The target is the NAD-binding component of a K+ transport system from Desulfobacter postgatei, possibly just one domain of it: MKQFLIVGLGNFGFHLATHLYGKGHDVMAIDKSPVLVQSIKDLVTQAVIADATDGAALKELGVKNVDTAVFCSDRKKGWTH

The starting binder is an antibody Fv, with heavy-chain and light-chain variable domains: VH: QVQLKESGPGLVAPSQSLSITCTVSGFSLTRFIVNWVRQPPGKGLEWLGMIYTDGDASYNSALKSRLSISKDNSKSQVFLKMNSLHTDDTARYYCARNHKNAMAYWGQGTTLTVSS VL: DIQMTQSPASLSASVGETVTITCRASGNINGYLAWYQQKQGKSPQLLVYYASNLADGVPSRFSGSGSGTQYSLKINSLQPEDFGSYYCQHFREPPLTFGGGTKLEIK

Computed backbone of the complex, before any changes:
Amino acid sequence: MKQFLIVGLGNFGFHLATHLYGKGHDVMAIDKSPVLVQSIKDLVTQAVIADATDGAALKELGVKNVDTAVFCSDRKKGWTH
Amino acid sequence: QVQLKESGPGLVAPSQSLSITCTVSGFSLTRFIVNWVRQPPGKGLEWLGMIYTDGDASYNSALKSRLSISKDNSKSQVFLKMNSLHTDDTARYYCARNHKNAMAYWGQGTTLTVSS
Amino acid sequence: DIQMTQSPASLSASVGETVTITCRASGNINGYLAWYQQKQGKSPQLLVYYASNLADGVPSRFSGSGSGTQYSLKINSLQPEDFGSYYCQHFREPPLTFGGGTKLEIK
């Protein structure tokens, strides 16, 4: 059993997170969309609404000791703010 | 609305085989791990094994040679098979679903008696 | 395989008392530990997951703590409904073994 952090719950991230969880791993899933986090909350160990580009938010979550972090982006980025 | 319900034969003779079915509702077996646990009368809980979402399984090391866990995702059923029964296998048998790193949802259990 | 040694095996206490039940793992389980309550004739119910998180609906008089190989369940101000059996279980890796149980009885 290993500890995974999956950031970004688009199609790829969602399936990766739920697959690793279904194999008995500890999975933290992060996305800034409340809808995506709600949809996965019972299919992973932890599901958290956070902006992964915010280092302070990641520190507050205590994600320092994961075995593997995977940053998934399947959203097309248009204009930045 | 997550529910699990065990059904089995009730009474079985020694040396025969046990088959117990766990029927689930309110969740998909493609998304959640299901465990089997037993409890002999007046004794503690013993983990028997679990089935992963892909159909692979892990077993109690002491019982592994006699246990088989399988499932039918389309029927929402998980199966426990145990061969070469002895009277020590008399117990209440539960199925339970993982939630996080714990078993949060349990069936009511079904009693198996192994008696000649 | 990781074994769980739970103590005491039985415990008598009065309503209003505070009790502590302990589990020791034979190897480091990194907080992957759950506590269950089982009342006579009923299925087990989850109390605590990941060593210290209360399951939904569990009264705040229950608390879990510990790390590494040593874990405890504390019940403050015992109520009549708290009497029954308690089990720990590790979730570090299969086999997911239970502790031997603690029977908590009214004094």

All structures and binding effects described here come from computation, and none has been measured. Residues are numbered sequentially along each chain, without an antibody numbering scheme.

The site covers the end of a target helix around Y21, G22 and K23, a loop from D42 to T45, and a patch formed by M1, Q3 and D26. At the start, heavy-chain CDR-H2 meets G22 and K23, CDR-H1 rests on G22, D42 and L43, and CDR-H3 reaches Y21 and T45. The light chain covers the M1 patch. Each mutant is made from, and compared with, the best design so far, called the working design.

What happens with heavy-chain T53I? Predicted binding is greatly reduced. T53 lies against target G22, and their backbones share a hydrogen bond. Isoleucine replaces the threonine hydroxyl with more hydrocarbon, which may fit poorly among the present neighbours. The mutant has no reliable placement on the target, so that remains an inference.

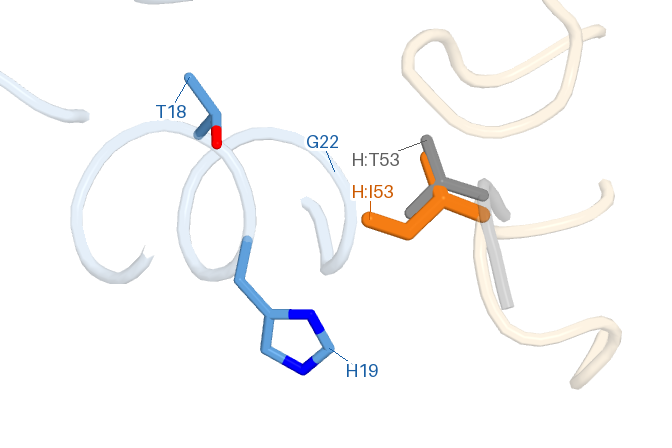
Heavy-chain T53I beside target T18, H19 and G22, with the old side chain gray, the new one orange and target residues blue. Dashes in these pictures mark polar contacts in a single prediction; the text goes by what most predictions agree on, which may be fewer bonds.

How does heavy-chain N101F + light-chain Y32R fare? It is less likely to bind, by the model, and finds no dependable pose. Heavy-chain N101 only grazes target D26 and T45, whereas light-chain Y32 rests on M1, Q3 and D26 and hydrogen-bonds to the last two. Losing that ring is a plausible cause, though the two changes cannot be separated here.

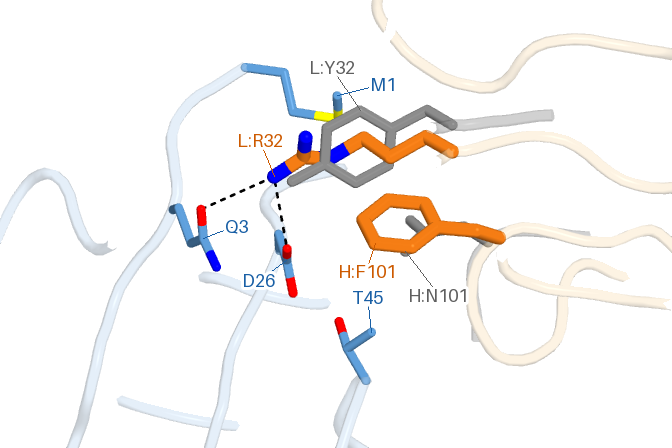
Heavy-chain N101F + light-chain Y32R with target M1, Q3, D26 and T45.

What about heavy-chain F32R + light-chain E93Y? The pair is predicted to be very harmful, leaving the binding geometry uncertain. Heavy-chain F32 sits against target D42 and L43, while light-chain E93 has no stable contact. Arginine might seem a partner for D42, but it may be a poor substitute for a ring against leucine.

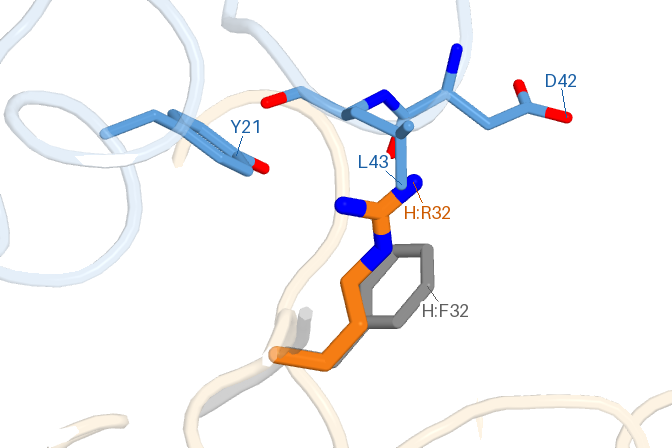
Heavy-chain F32R, laid onto the earlier design's pose, near target Y21, D42 and L43.

Does heavy-chain N98D make a difference? Predicted binding is essentially unchanged. This CDR-H3 asparagine has no lasting contact with the target, and the similarly sized aspartate merely brushes Y21. The added charge apparently finds no partner, and the working design keeps N98.

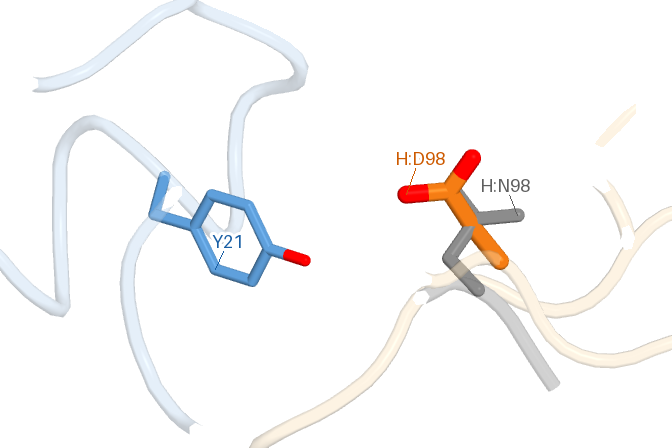
Heavy-chain N98D near target Y21.

What comes of heavy-chain K100R + N101F? Together they are predicted to be harmless, but no gain. F101 spreads over target M1, G24, H25, D26 and T45, far more than asparagine reaches. R100 keeps the backbone hydrogen bond to Y21 but loses lysine's packing on T45 and its bonds to the K41 and T45 backbones. In the light chain, R92 gains packing on M1 and Y32 loses it on Q3. Gains and losses may cancel, and neither change is kept.

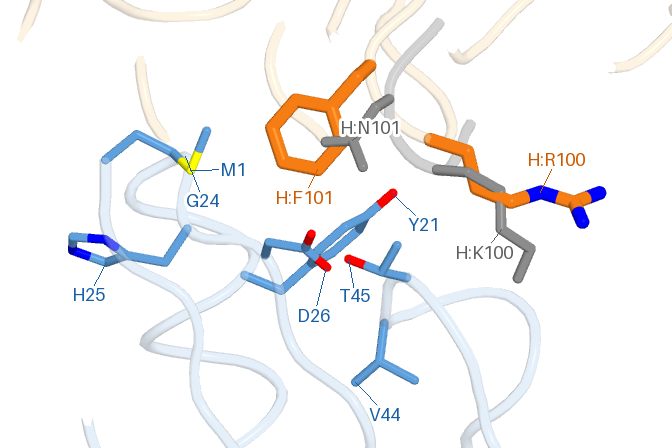
Heavy-chain K100R + N101F among target M1, Y21, G24, H25, D26, V44 and T45.

How does the model judge heavy-chain D56T + light-chain Y32V? The mutant is far less likely to bind and has no convincing pose. Heavy-chain D56 is only on the fringe of target K23, though threonine removes a charge that could attract it. Valine at light-chain 32 has neither tyrosine's reach nor its hydroxyl for bonding to Q3 and D26. Either change could contribute.

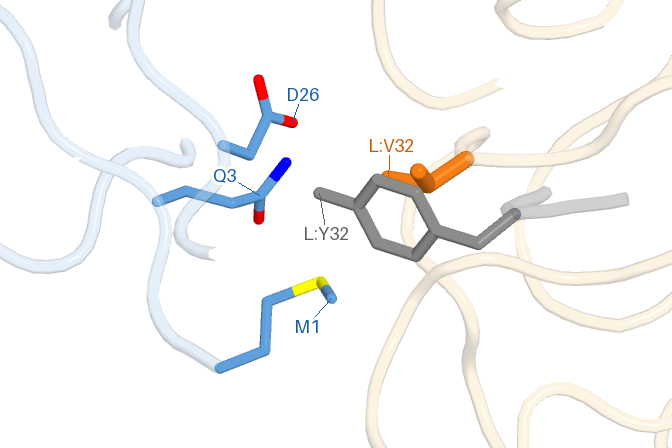
Light-chain Y32V beside target M1, Q3 and D26.

What if the charge is reversed with heavy-chain D54K? Predicted binding is sharply reduced, and the complex becomes uncertain. D54 lies against target K23 and forms a salt bridge with it. Lysine removes that attraction and sets one positive charge beside another, the likely reason for the loss.

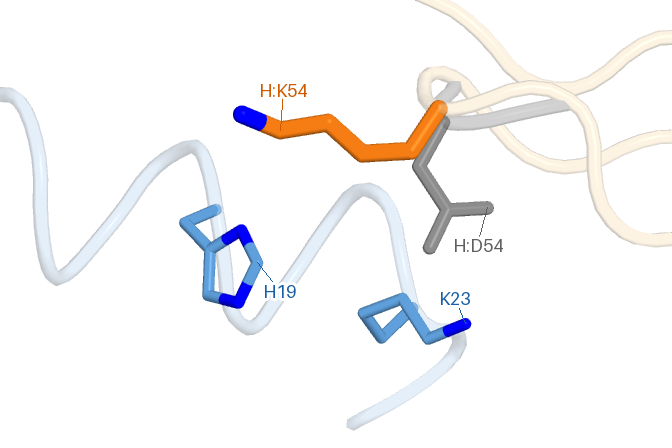
Heavy-chain D54K, laid onto the earlier design's pose, near target H19 and K23.

And heavy-chain D54T + light-chain R92Y? This combination is predicted to be very harmful, with no trustworthy pose. Threonine cannot form the salt bridge to target K23, and tyrosine displaces the arginine that hydrogen-bonds to the M1 backbone. Both substitutions of D54 fit a need for negative charge there, although R92Y may share the blame here.

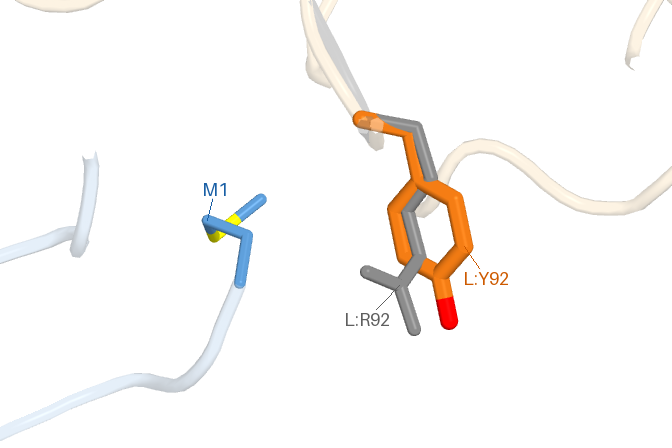
Light-chain R92Y, laid onto the earlier design's pose, near target M1.

What does heavy-chain Y52P do? It makes binding much less likely, by the model, which cannot place the antibody with confidence. Y52 leans on target K23. Proline offers little to a lysine and restricts the backbone, so it may also distort the loop that presents heavy-chain T53 and D54.

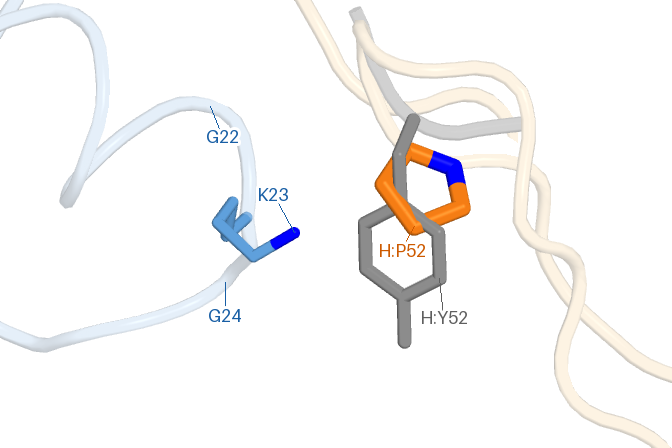
Heavy-chain Y52P beside target G22, K23 and G24.

Where does heavy-chain I33Q lead? Predicted binding is greatly reduced, and no clear pose emerges. I33 rests on target G22. Glycine has no side chain, so a hydrophobic group can settle close to the backbone there. Glutamine may bury a polar amide without suitable partners.

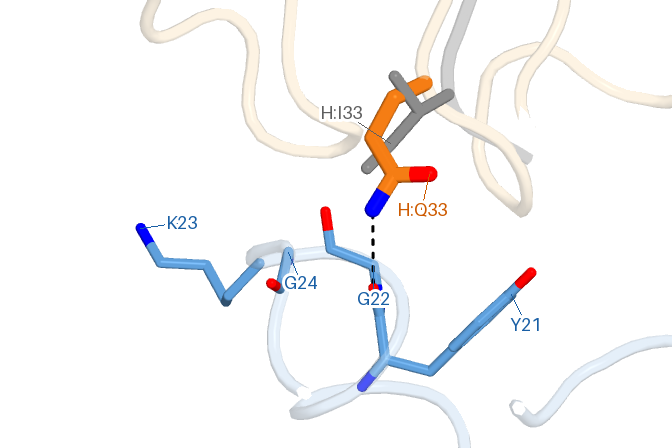
Heavy-chain I33Q beside target Y21, G22, K23 and G24.

How about heavy-chain I33N + D56E? This mutant is far less likely to bind, by the model, and also lacks a reliable pose. D56E keeps the negative charge near target K23 while lengthening the side chain. I33N puts an amide in place of the hydrocarbon on G22, so it is the stronger suspect given the glutamine result, though it is not isolated.

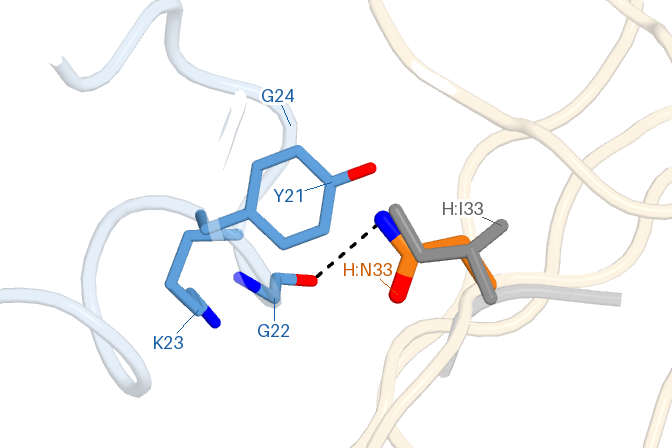
Heavy-chain I33N beside target Y21, G22, K23 and G24.

What does heavy-chain N101F do alone? Predicted binding is improved, and this becomes the working design. Where asparagine scarcely reaches target D26 and T45, the phenyl ring presses against both, probably filling underused space. Light-chain R92 gains packing on M1, while heavy-chain F32 loses it on D42 and light-chain Y32 on Q3. In hindsight, light-chain Y32R and heavy-chain K100R seem to have masked this benefit in the earlier pairs.

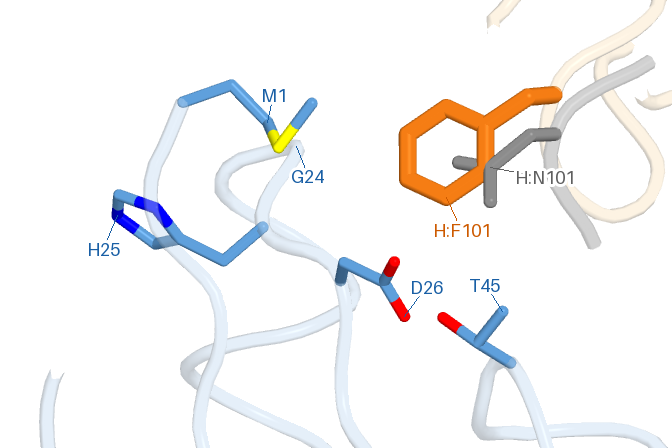
Heavy-chain N101F among target M1, G24, H25, D26 and T45.

With that in place, what follows from heavy-chain K100R + light-chain Y50M? The pair is predicted to be helpful, and both changes join the working design. R100 gives up lysine's hydrogen bonds to the target backbone at K41, V44 and T45, but retains the Y21 bond and packing on T45. Light-chain M50 settles on T45, where tyrosine had no consistent contact, and heavy-chain H99 gains a hydrogen bond to Y21. Since K100R brought no benefit beside F101 before, the flexible, nonpolar methionine probably matters, although it is not tested alone.

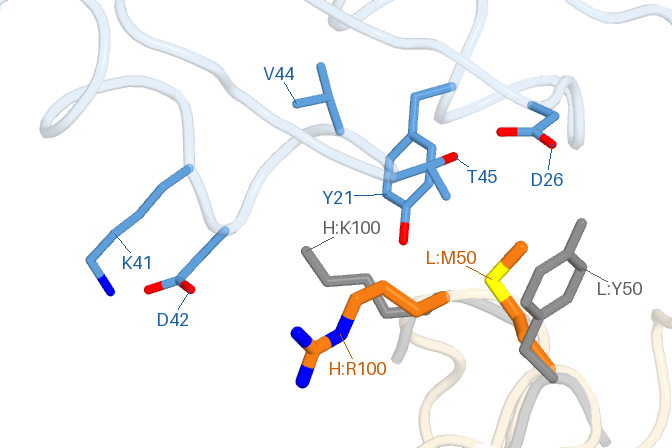
Heavy-chain K100R + light-chain Y50M with target Y21, D26, K41, D42, V44 and T45.

What is the effect of heavy-chain F32M + light-chain Y32W? Predicted binding is severely reduced, and the pose is unresolved. Methionine replaces the ring on target L43. Tryptophan keeps an aromatic group for M1 and D26, but is bulkier and lacks the hydroxyl for bonding to Q3 and D26. Shape may matter as much as hydrophobicity at either position.

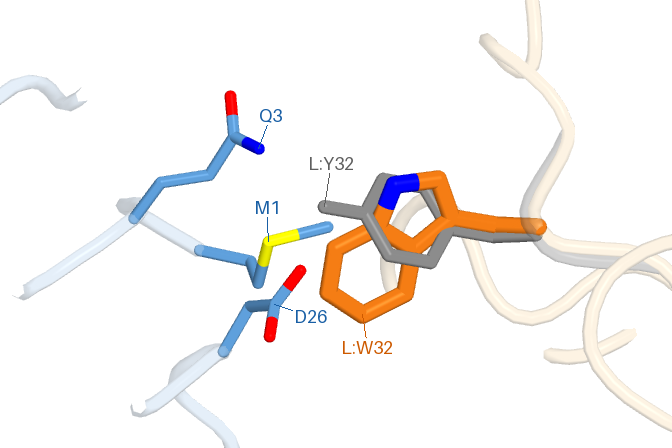
Light-chain Y32W, laid onto the earlier design's pose, near target M1, Q3 and D26.

What happens with heavy-chain Y52D + T53I? The mutant is more likely to bind, by the model, and becomes the working design. D52 still lies against target K23 and adds a salt bridge that tyrosine could not make. I53 loses threonine's side-chain hydrogen bond to G22, but keeps the backbone bond and extends its packing to H19. Heavy-chain D54 also gains a hydrogen bond to H19, and F101 gains packing on H25.

T53I alone was predicted to be very harmful in the starting design, so its effect depends on context. The smaller, charged residue at heavy-chain 52 may let the loop accommodate it, though the other changes adopted since then could also matter.

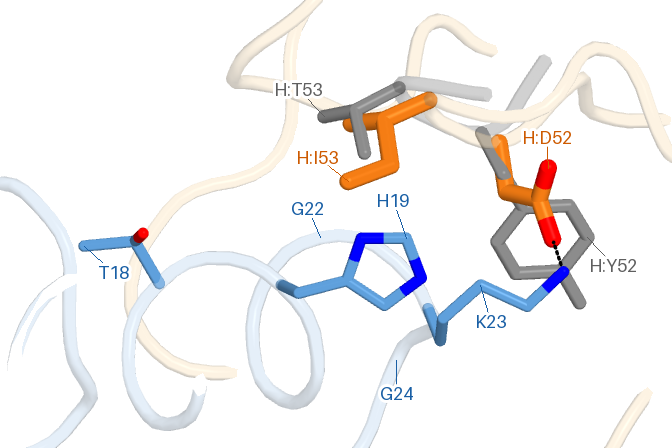
Heavy-chain Y52D + T53I with target T18, H19, G22, K23 and G24.

How does heavy-chain D52N + F101Y turn out? It is predicted to be very harmful, and no secure pose is found. Asparagine keeps aspartate's size but cannot form the salt bridge to target K23. Tyrosine adds a hydroxyl to a ring already close against M1, H25, D26 and T45. Lost charge, crowding or both could explain the result.

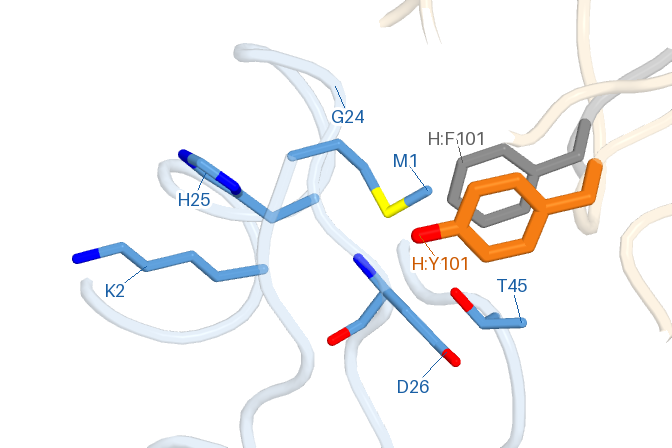
Heavy-chain F101Y among target M1, K2, G24, H25, D26 and T45.

The best design overall therefore carries heavy-chain Y52D + T53I + K100R + N101F and light-chain Y50M. It is far more likely to bind than the starting antibody, by the model, and its interface is predicted with confidence.

Its sequence is: VH: QVQLKESGPGLVAPSQSLSITCTVSGFSLTRFIVNWVRQPPGKGLEWLGMIDIDGDASYNSALKSRLSISKDNSKSQVFLKMNSLHTDDTARYYCARNHRFAMAYWGQGTTLTVSS VL: DIQMTQSPASLSASVGETVTITCRASGNINGYLAWYQQKQGKSPQLLVYMASNLADGVPSRFSGSGSGTQYSLKINSLQPEDFGSYYCQHFREPPLTFGGGTKLEIK

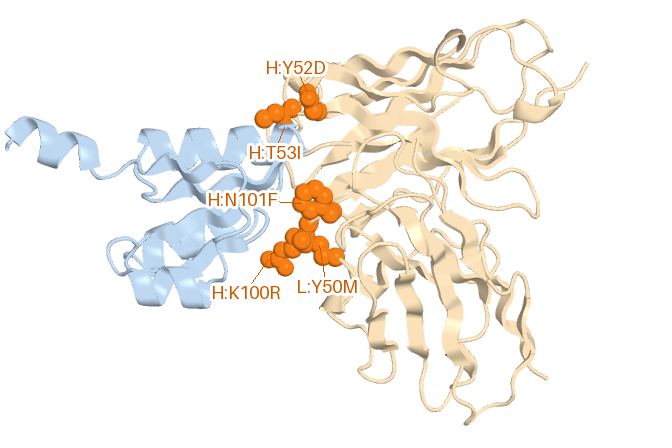
The final complex, with the target pale blue, the binder pale orange and the side chains that differ from the start as orange spheres.

For this target, the predictions favor acidic side chains around K23, which forms salt bridges with heavy-chain D52, D54 and D56 in the final model. They favor hydrophobic cover for G22 from heavy-chain I33, along with a backbone hydrogen bond from position 53, where isoleucine succeeds only in the later setting that includes D52. Phenylalanine suits heavy-chain 101, against M1, H25, D26 and T45, and heavy-chain 32, against L43. Heavy-chain H99 and the backbone of R100 hydrogen-bond to Y21. In the light chain, the favored residues are tyrosine at 32 for M1 and D26, arginine at 92 for M1, and methionine at 50 for T45.

The predictions argue most directly against a positive charge at heavy-chain 54, proline at heavy-chain 52 and a polar amide at heavy-chain 33. On the weaker evidence of paired changes, they also discourage neutralizing the acids around K23, replacing the aromatic residue at position 32 of either chain, or adding a hydroxyl to heavy-chain F101.